Target, an antibiotic biosynthesis monooxygenase from Evansella (possibly one domain of it): MFVTLRKMVVTEGNGDKVTERFGSPGVIEEQEVFVDLTVMKQKAKRGEEEVIVLMRWESEQHWKQWEKSEVHIAMHKANLGKPKPEYIISAEGGRYEVQAVKTAAEK

Starting design, an 86-residue minibinder: SEREELIEVALRYVRIYYDGFEPEFARHGFSRDLVLRIYLAVLRASPDPSASSNDALRRLARALKRQGLSDEVAQRFVDAMQVWPI

Co-folded model of the target and the binder:
Amino acid sequence: MFVTLRKMVVTEGNGDKVTERFGSPGVIEEQEVFVDLTVMKQKAKRGEEEVIVLMRWESEQHWKQWEKSEVHIAMHKANLGKPKPEYIISAEGGRYEVQAVKTAAEK
Amino acid sequence: SEREELIEVALRYVRIYYDGFEPEFARHGFSRDLVLRIYLAVLRASPDPSASSNDALRRLARALKRQGLSDEVAQRFVDAMQVWPI
């Protein structure tokens, strides 16, 4: 299992713009190789807000297939010429190999 | 190889996003091929040549500025590439 994530720091009061964008229905969840996407916002904080988008893939090869896919490239083309929104202070990405997963016992 | 596949993807994204900035690049004498050659050199020297690498994109912005592109255009270009795709 392979994970990619994006951590975004946004100006106060604007975290919901990011969580709505990535938590809304899109095209990535229709991809066969995709596992899920989790959107998390830092709780109970004044000042800058932090949002994490965590994406799970069955393997690194599946993530690479998504990266090369026409669907993903079309999403890039839809953003041509758009500036970074001023409410996004920074964005940081990461790629991770999952080492362990613990799941709740069946009930 | 895995590294060369990551480089190919990263170059493809710069090829795409160049079109959104083409008038400003062209005004400063930066053809698509020149920008791609600059980024390729950055990626070959980068420990993480993935399209999502902030370090590689920051190095691209610095390399473009060193070649004479305005600070504003270089930063706007790489900022767009950091933010929009996931």
């Amino acid at each position: 299992m392979f994970v990619t994530l994006r951590k975004m720091v946004v100006t106060e009061g604007n975290g919901d713009k990011v969580t709505e964008r990535f938590g809304s229905p899109g095209v990535i969840e229709e991809q066969e190789v995709f596992v899920d996407l989790t959107v998390m916002k830092q709780k109970a904080k004044r000042g800058e807000e932090e949002v994490i988008v965590l994406m799970r893939w069955e393997s690194e090869q599946h993530w690479k297939q998504w990266e090369k896919s026409e669907v993903h490239i079309a999403m890039h083309k839809a953003n041509l010429g758009k500036p970074k929104p001023e409410y996004i202070i920074s964005a940081e990405g990461g790629r991770y190999e999952v080492q362990a997963v613990k799941t709740a016992a069946e009930k | 190889s895995e590294r060369e596949e990551l480089i190919e993807v990263a170059l493809r994204y710069v090829r795409i996003y160049y079109d959104g900035f083409e008038p400003e690049f062209a005004r400063h004498g930066f053809s698509r091929d020149l920008v791609l050659r600059i980024y390729l050199a950055v990626l070959r020297a980068s420990p993480d040549p993935s399209a999502s690498s902030n370090d590689a994109l920051r190095r691209l912005a610095r390399a473009l500025k060193r070649q004479g592109l305005s600070d504003e255009v270089a930063q706007r270009f790489v900022d767009a590439m950091q933010v929009w795709p996931i």

The site spans the target's helical residues from Glu60 to Asn79, nearby Arg21 and Phe22, and adjoining strands and loops. The binder meets it with helix 1, the loop around Asp48, helices 3 and 4, and its C-terminal tail. All structures and outcomes here are model predictions, unverified by experiment.

Step 1 is Val83Ala, and the predicted outcome for target engagement is a loss. The binder's Val83, in helix 4, rests against the target's Lys84 and Ile88. With alanine the model cannot place the binder reliably, perhaps because a methyl group covers too little of that patch.

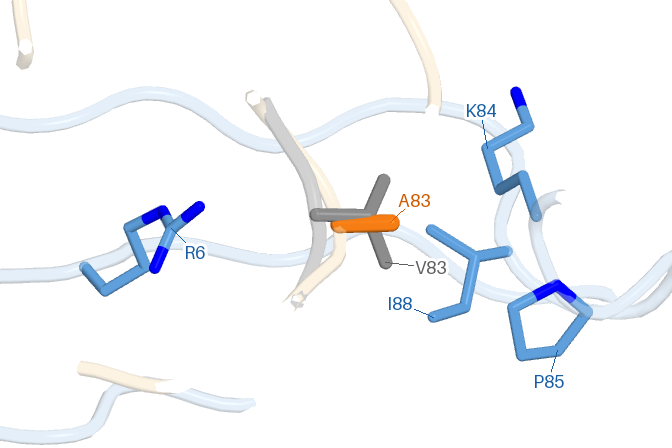
Val83Ala near the target's Lys84 and Ile88, with the old side chain gray, the new one orange and target residues blue. Throughout, dashed lines are the polar contacts of just the one model drawn; the text follows the consensus of the predictions, so the two can differ.

Step 2 is Glu2Asn+Gln82Ile, which I'd call a predicted winner for binding. In helix 1, Glu2 sits near the like-charged target Glu60, whereas neutral Asn2 hydrogen-bonds to Glu60 and Lys64. In helix 4, Ile82 keeps the backbone bond to target Arg6 and adds contact with Ala91. Relieving repulsion is a plausible benefit, but neither mutation is tested alone. Both carry forward.

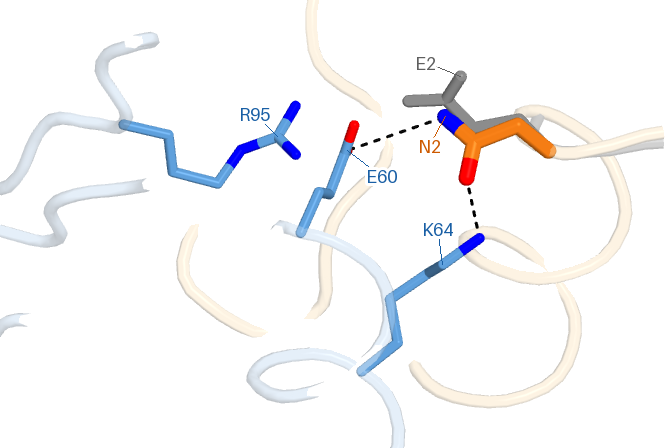
Glu2Asn with the target's Glu60, Lys64 and Arg95.

Step 3, Ile82Thr, is expected to bind about as well as the best design so far. Threonine gives up the contact with target Ala91 but retains the backbone bond to Arg6, suggesting that the extra nonpolar contact matters little. Ile82 stays.

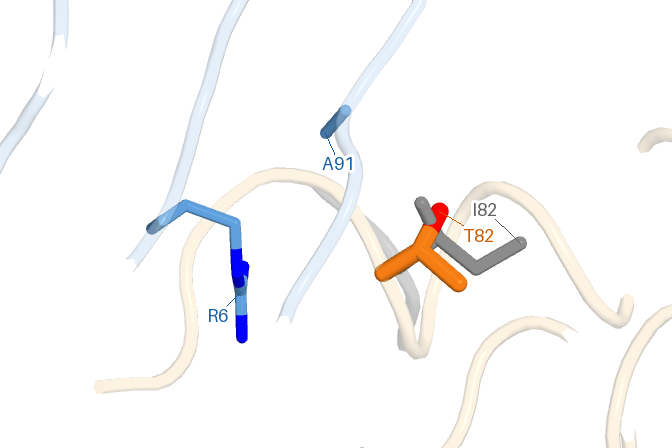
Ile82Thr with the target's Arg6 and Ala91.

Step 4, Trp84Tyr, is predicted to make the binder neither tighter nor looser. Both rings at this tail position lie against the target's Asn79, Lys82 and Pro85, with the backbone bonded to Arg21. Tyrosine trades side-chain contact with Arg21 for a hydrogen bond to the target's Pro83 backbone, apparently an even exchange. Trp84 stays.

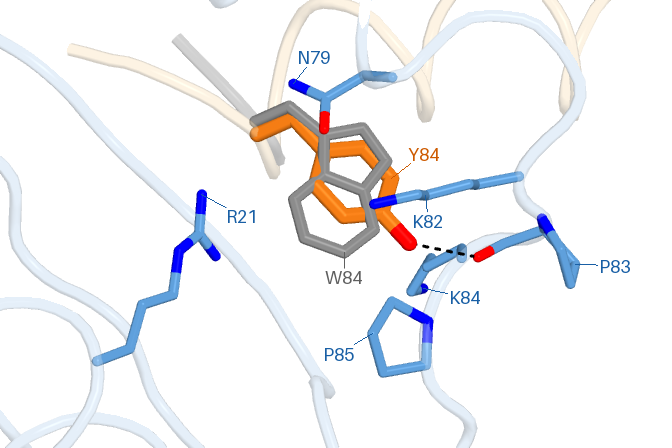
Trp84Tyr with the target's Arg21, Asn79, Lys82, Pro83 and Pro85.

Step 5 is Leu6Phe, and the computed outcome is a loss. Leu6, in helix 1, nestles against the target's Trp63 and Lys64. Phenylalanine leaves the model without a dependable complex, possibly because the rigid ring does not fit there.

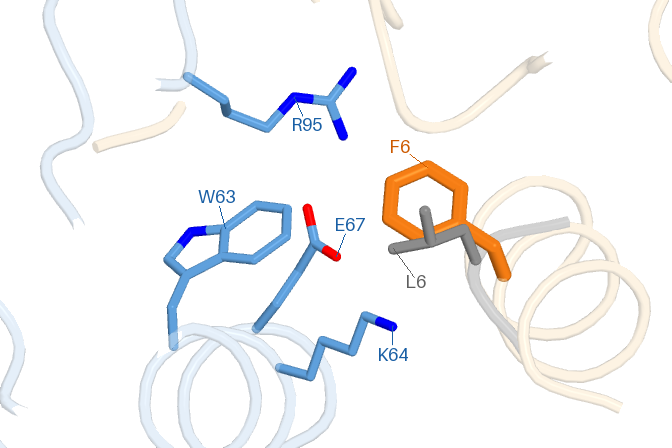
Leu6Phe with the target's Trp63, Lys64, Glu67 and Arg95.

Step 6 is Val9Asp, which I'd call a loser for predicted binding. Val9, in helix 1, leans on target Lys68. Aspartate only grazes that lysine despite its opposite charge, and the binder's Arg12 and Ile16 lose contacts too. The position seems to need nonpolar surface against the lysine's hydrocarbon stem.

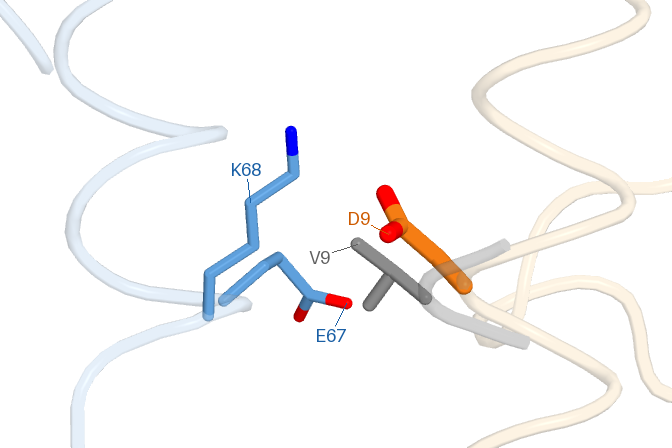
Val9Asp with the target's Glu67 and Lys68.

Step 7, Trp84Gly, is predicted to bind far more avidly than the best design so far. The ring's contacts vanish, but the backbones of binder residues 83 and 84 now each hydrogen-bond to the target's Arg6 and Arg21, and binder Tyr17 reaches target Asn79. Glycine's small size and conformational freedom probably let the tail settle against the arginines. Gly84 carries forward.

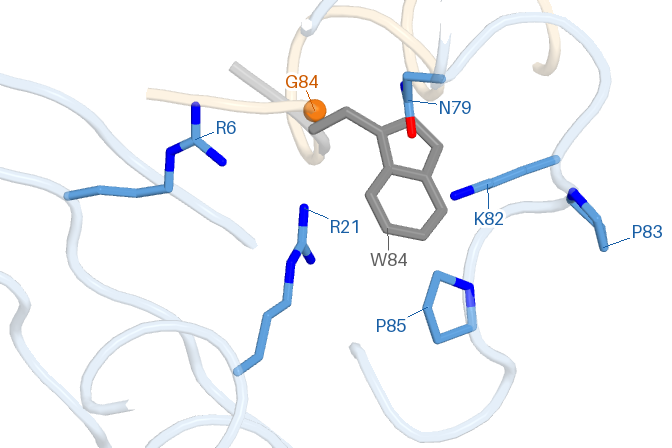
Trp84Gly with the target's Arg6, Arg21, Asn79, Lys82 and Pro85.

Step 8, Ile86Gly, is expected to make the binder much looser. The terminal Ile86 fits against the target's Arg6, Phe22, Val53 and Met55, with its backbone bonded to Trp66 and His72. Glycine only brushes the target, so the mutation appears to remove a hydrophobic anchor.

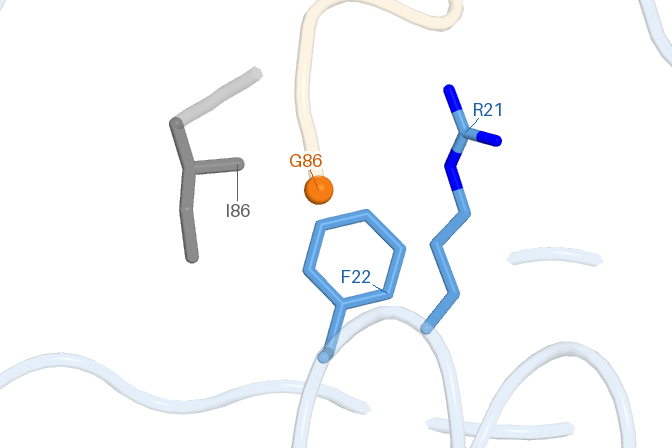
Ile86Gly with the target's Arg21 and Phe22, the old binder overlaid on the new pose.

Step 9 is Gly20Gln, and the predicted outcome is a large loss. Gly20, in helix 1, skims target Leu80. Glutamine presses against Leu80 and Gly81, while the binder loses hydrogen bonds from Tyr17 and from the backbones of Val83 and Gly84. The added bulk may wedge the partners apart.

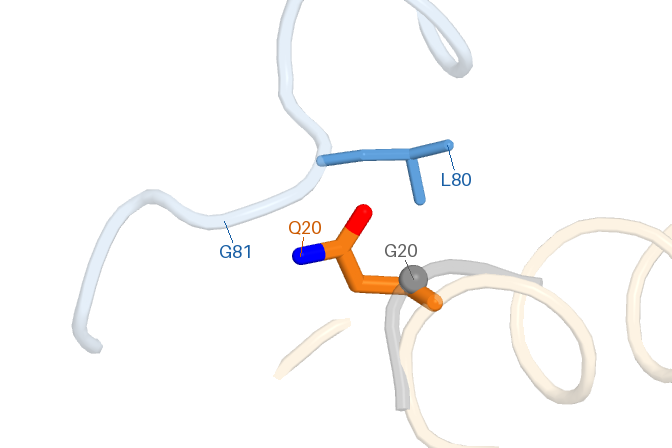
Gly20Gln with the target's Leu80 and Gly81.

Step 10 is Asp48Met, which I'd call a predicted loser. This loop aspartate forms a salt bridge with target Arg95. Uncharged methionine finds no lasting partner, and binder Ser50 also lets go of Arg95, so the charge pair probably holds the loop in place.

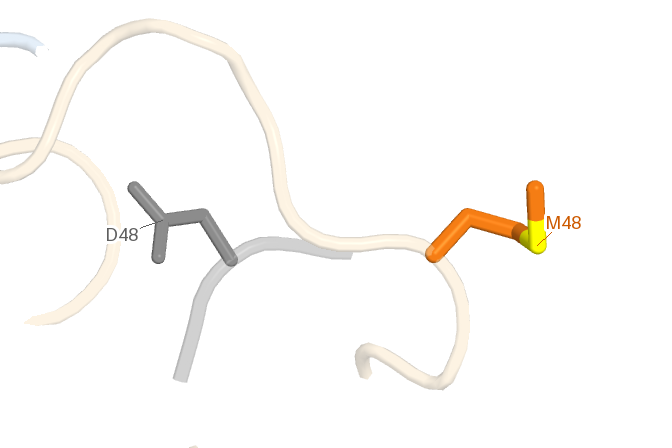
Asp48Met, with the old binder overlaid on the new pose and no target residue near enough to draw.

Step 11, Val9Ile, is predicted to bind more avidly than the best design so far. Where valine meets only target Lys68, isoleucine also reaches Lys64 and Glu67, and the binder's Tyr13 rearranges its contacts. As the aspartate result suggested, nonpolar coverage of these long side chains seems useful. Ile9 carries forward.

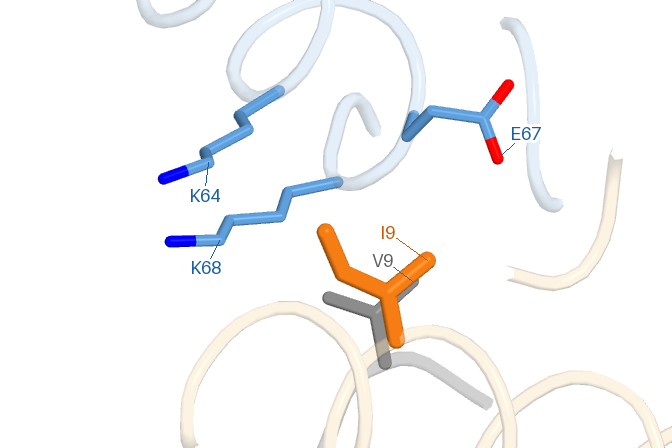
Val9Ile with the target's Lys64, Glu67 and Lys68.

Step 12, Arg58Ile, is computed to make the binder looser. From helix 3, Arg58 hydrogen-bonds to the target's Ala91 backbone and forms a salt bridge with Glu92. Isoleucine makes no persistent contact, presumably lacking both the reach and the charge this strand calls for.

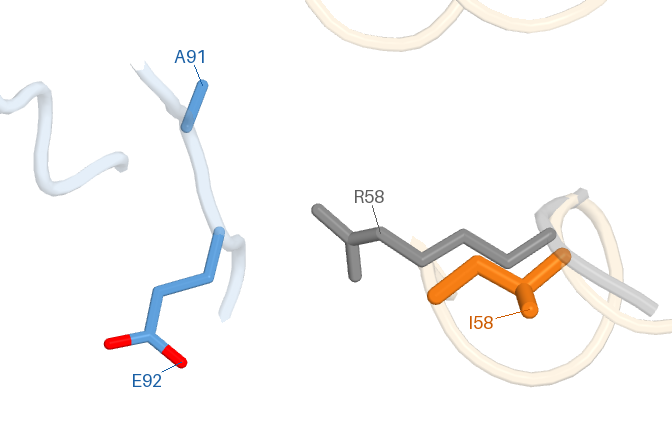
Arg58Ile with the target's Ala91 and Glu92.

Step 13 is Gly84Gln, and the modelled outcome is a large loss. Glutamine hydrogen-bonds to target Asn79, but its backbone keeps only Arg6 and releases Arg21. Binder Tyr17 loses its own bond to Asn79, so the new side chain seems to displace a better arrangement.

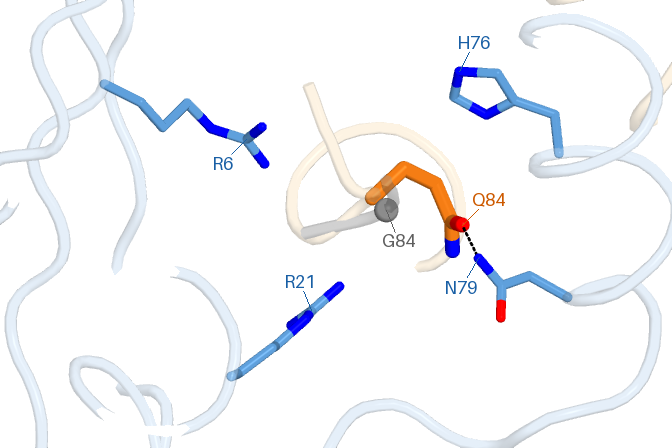
Gly84Gln with the target's Arg6, Arg21, His76 and Asn79.

Step 14 is Tyr17Gln, which I'd call a loser for predicted binding. Tyr17, in helix 1, hydrogen-bonds to the target's His76 and Asn79 while lying against His76 and Leu80. Glutamine retains only faint contact with Leu80. It is polar too, but probably cannot replace the ring's surface and reach.

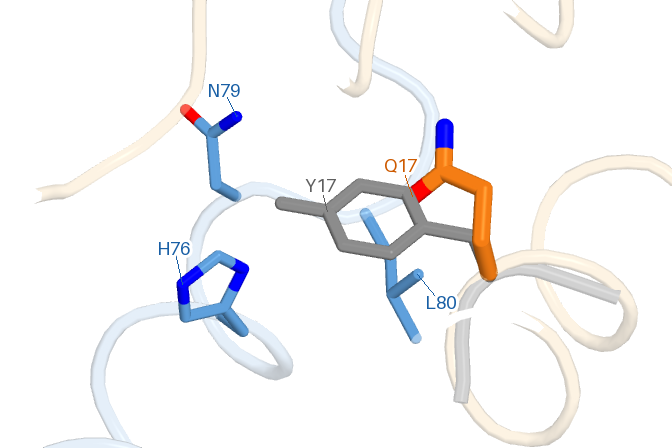
Tyr17Gln with the target's His76, Asn79 and Leu80.

Step 15, Gly84Tyr, is expected to bind far less avidly than the best design so far. Tyrosine contacts the target's Asn79, Pro83 and Pro85, but this position's backbone bonds to Arg6 and Arg21 disappear. Its earlier tie was with tryptophan, and all three side chains tried here fall well short of glycine.

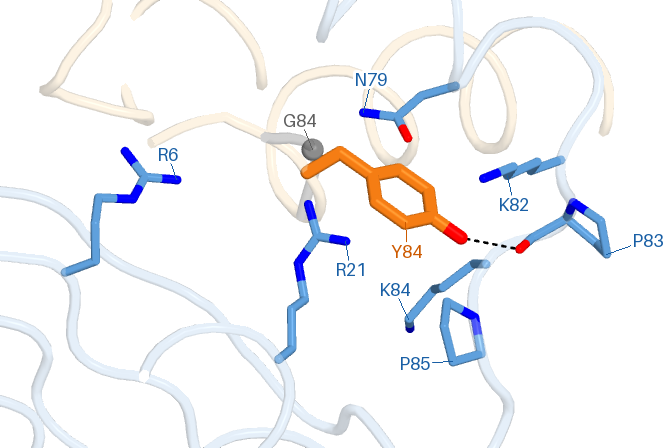
Gly84Tyr with the target's Arg6, Arg21, Asn79, Pro83 and Pro85.

Step 16, Pro85Met, is predicted to make the binder much looser. The binder's Pro85 tucks against the target's Met75, His76 and Asn79, with backbone bonds to Arg6 and His76. Methionine keeps only glancing contact with those last two. Proline's rigid ring probably shapes the tail for this spot.

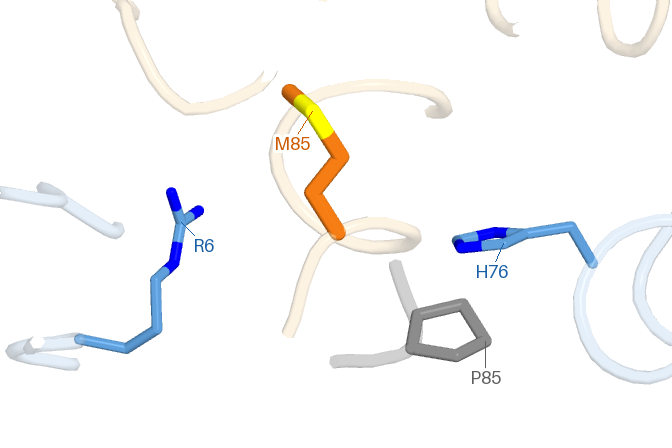
Pro85Met with the target's Arg6 and His76, the old binder overlaid on the new pose.

Step 17 is Ala51Ser+Ser52Arg+Val83Tyr, and the predicted outcome is an improvement. Loop residue Ala51 has no stable partner, whereas Ser51 hydrogen-bonds to target Glu67. Arg52 gives up serine's contacts with the target's Gly94 and Arg95 to rest against Trp63, pair with Glu67 and hydrogen-bond to His72, though it approaches the like-charged Arg6. Tyr83 keeps valine's contacts and extends to the target's Ser90 and Ala91. Both the polar pairing and the wider coverage could help, but their shares cannot be separated. All three carry forward.

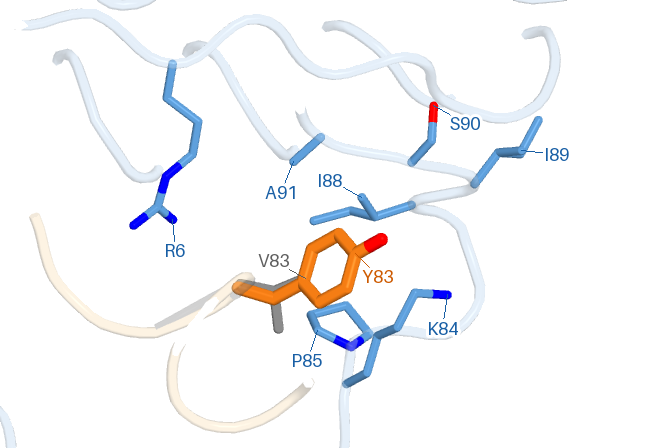
Val83Tyr with the target's Lys84, Ile88, Ser90 and Ala91.

The best design overall carries Glu2Asn+Val9Ile+Ala51Ser+Ser52Arg+Gln82Ile+Val83Tyr+Trp84Gly. Its interface is modelled confidently, and it is predicted to bind far better than the starting design.

Final sequence: SNREELIEIALRYVRIYYDGFEPEFARHGFSRDLVLRIYLAVLRASPDPSSRSNDALRRLARALKRQGLSDEVAQRFVDAMIYGPI

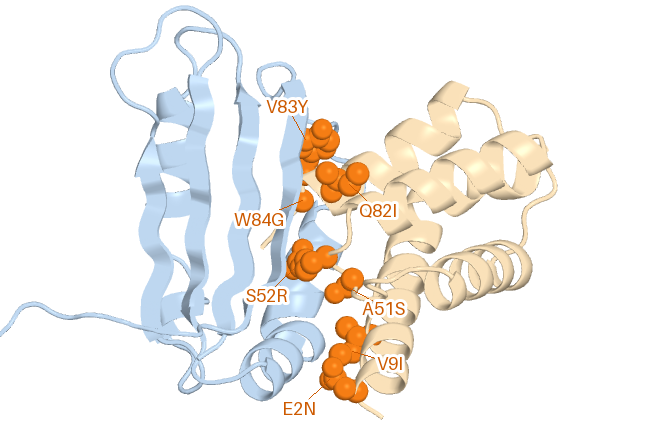
The final complex, with the target pale blue, the binder pale orange and side chains that differ from the start as orange spheres.

Against this target, the predictions favor a closely fitted binder tail: glycine at 84 so the backbone can meet the target's Arg6 and Arg21, proline at 85, and a hydrophobic side chain at 86 for the target's Phe22, Val53 and Met55. Binder position 83 appears to need more bulk than alanine, while 82 tolerates isoleucine or threonine. On helix 1 they favor leucine at 6, isoleucine at 9, tyrosine at 17 and glycine at 20. They also favor opposite charges, with binder Asp48 facing target Arg95 and binder Arg58 facing target Glu92. Asn2, Ser51, Arg52 and Tyr83 look compatible, but are supported only in combinations. The changes to avoid are added bulk at 6, 20 or 84, aspartate at 9, loss of either charge pair, and removal of the side chains that anchor 17, 85 and 86.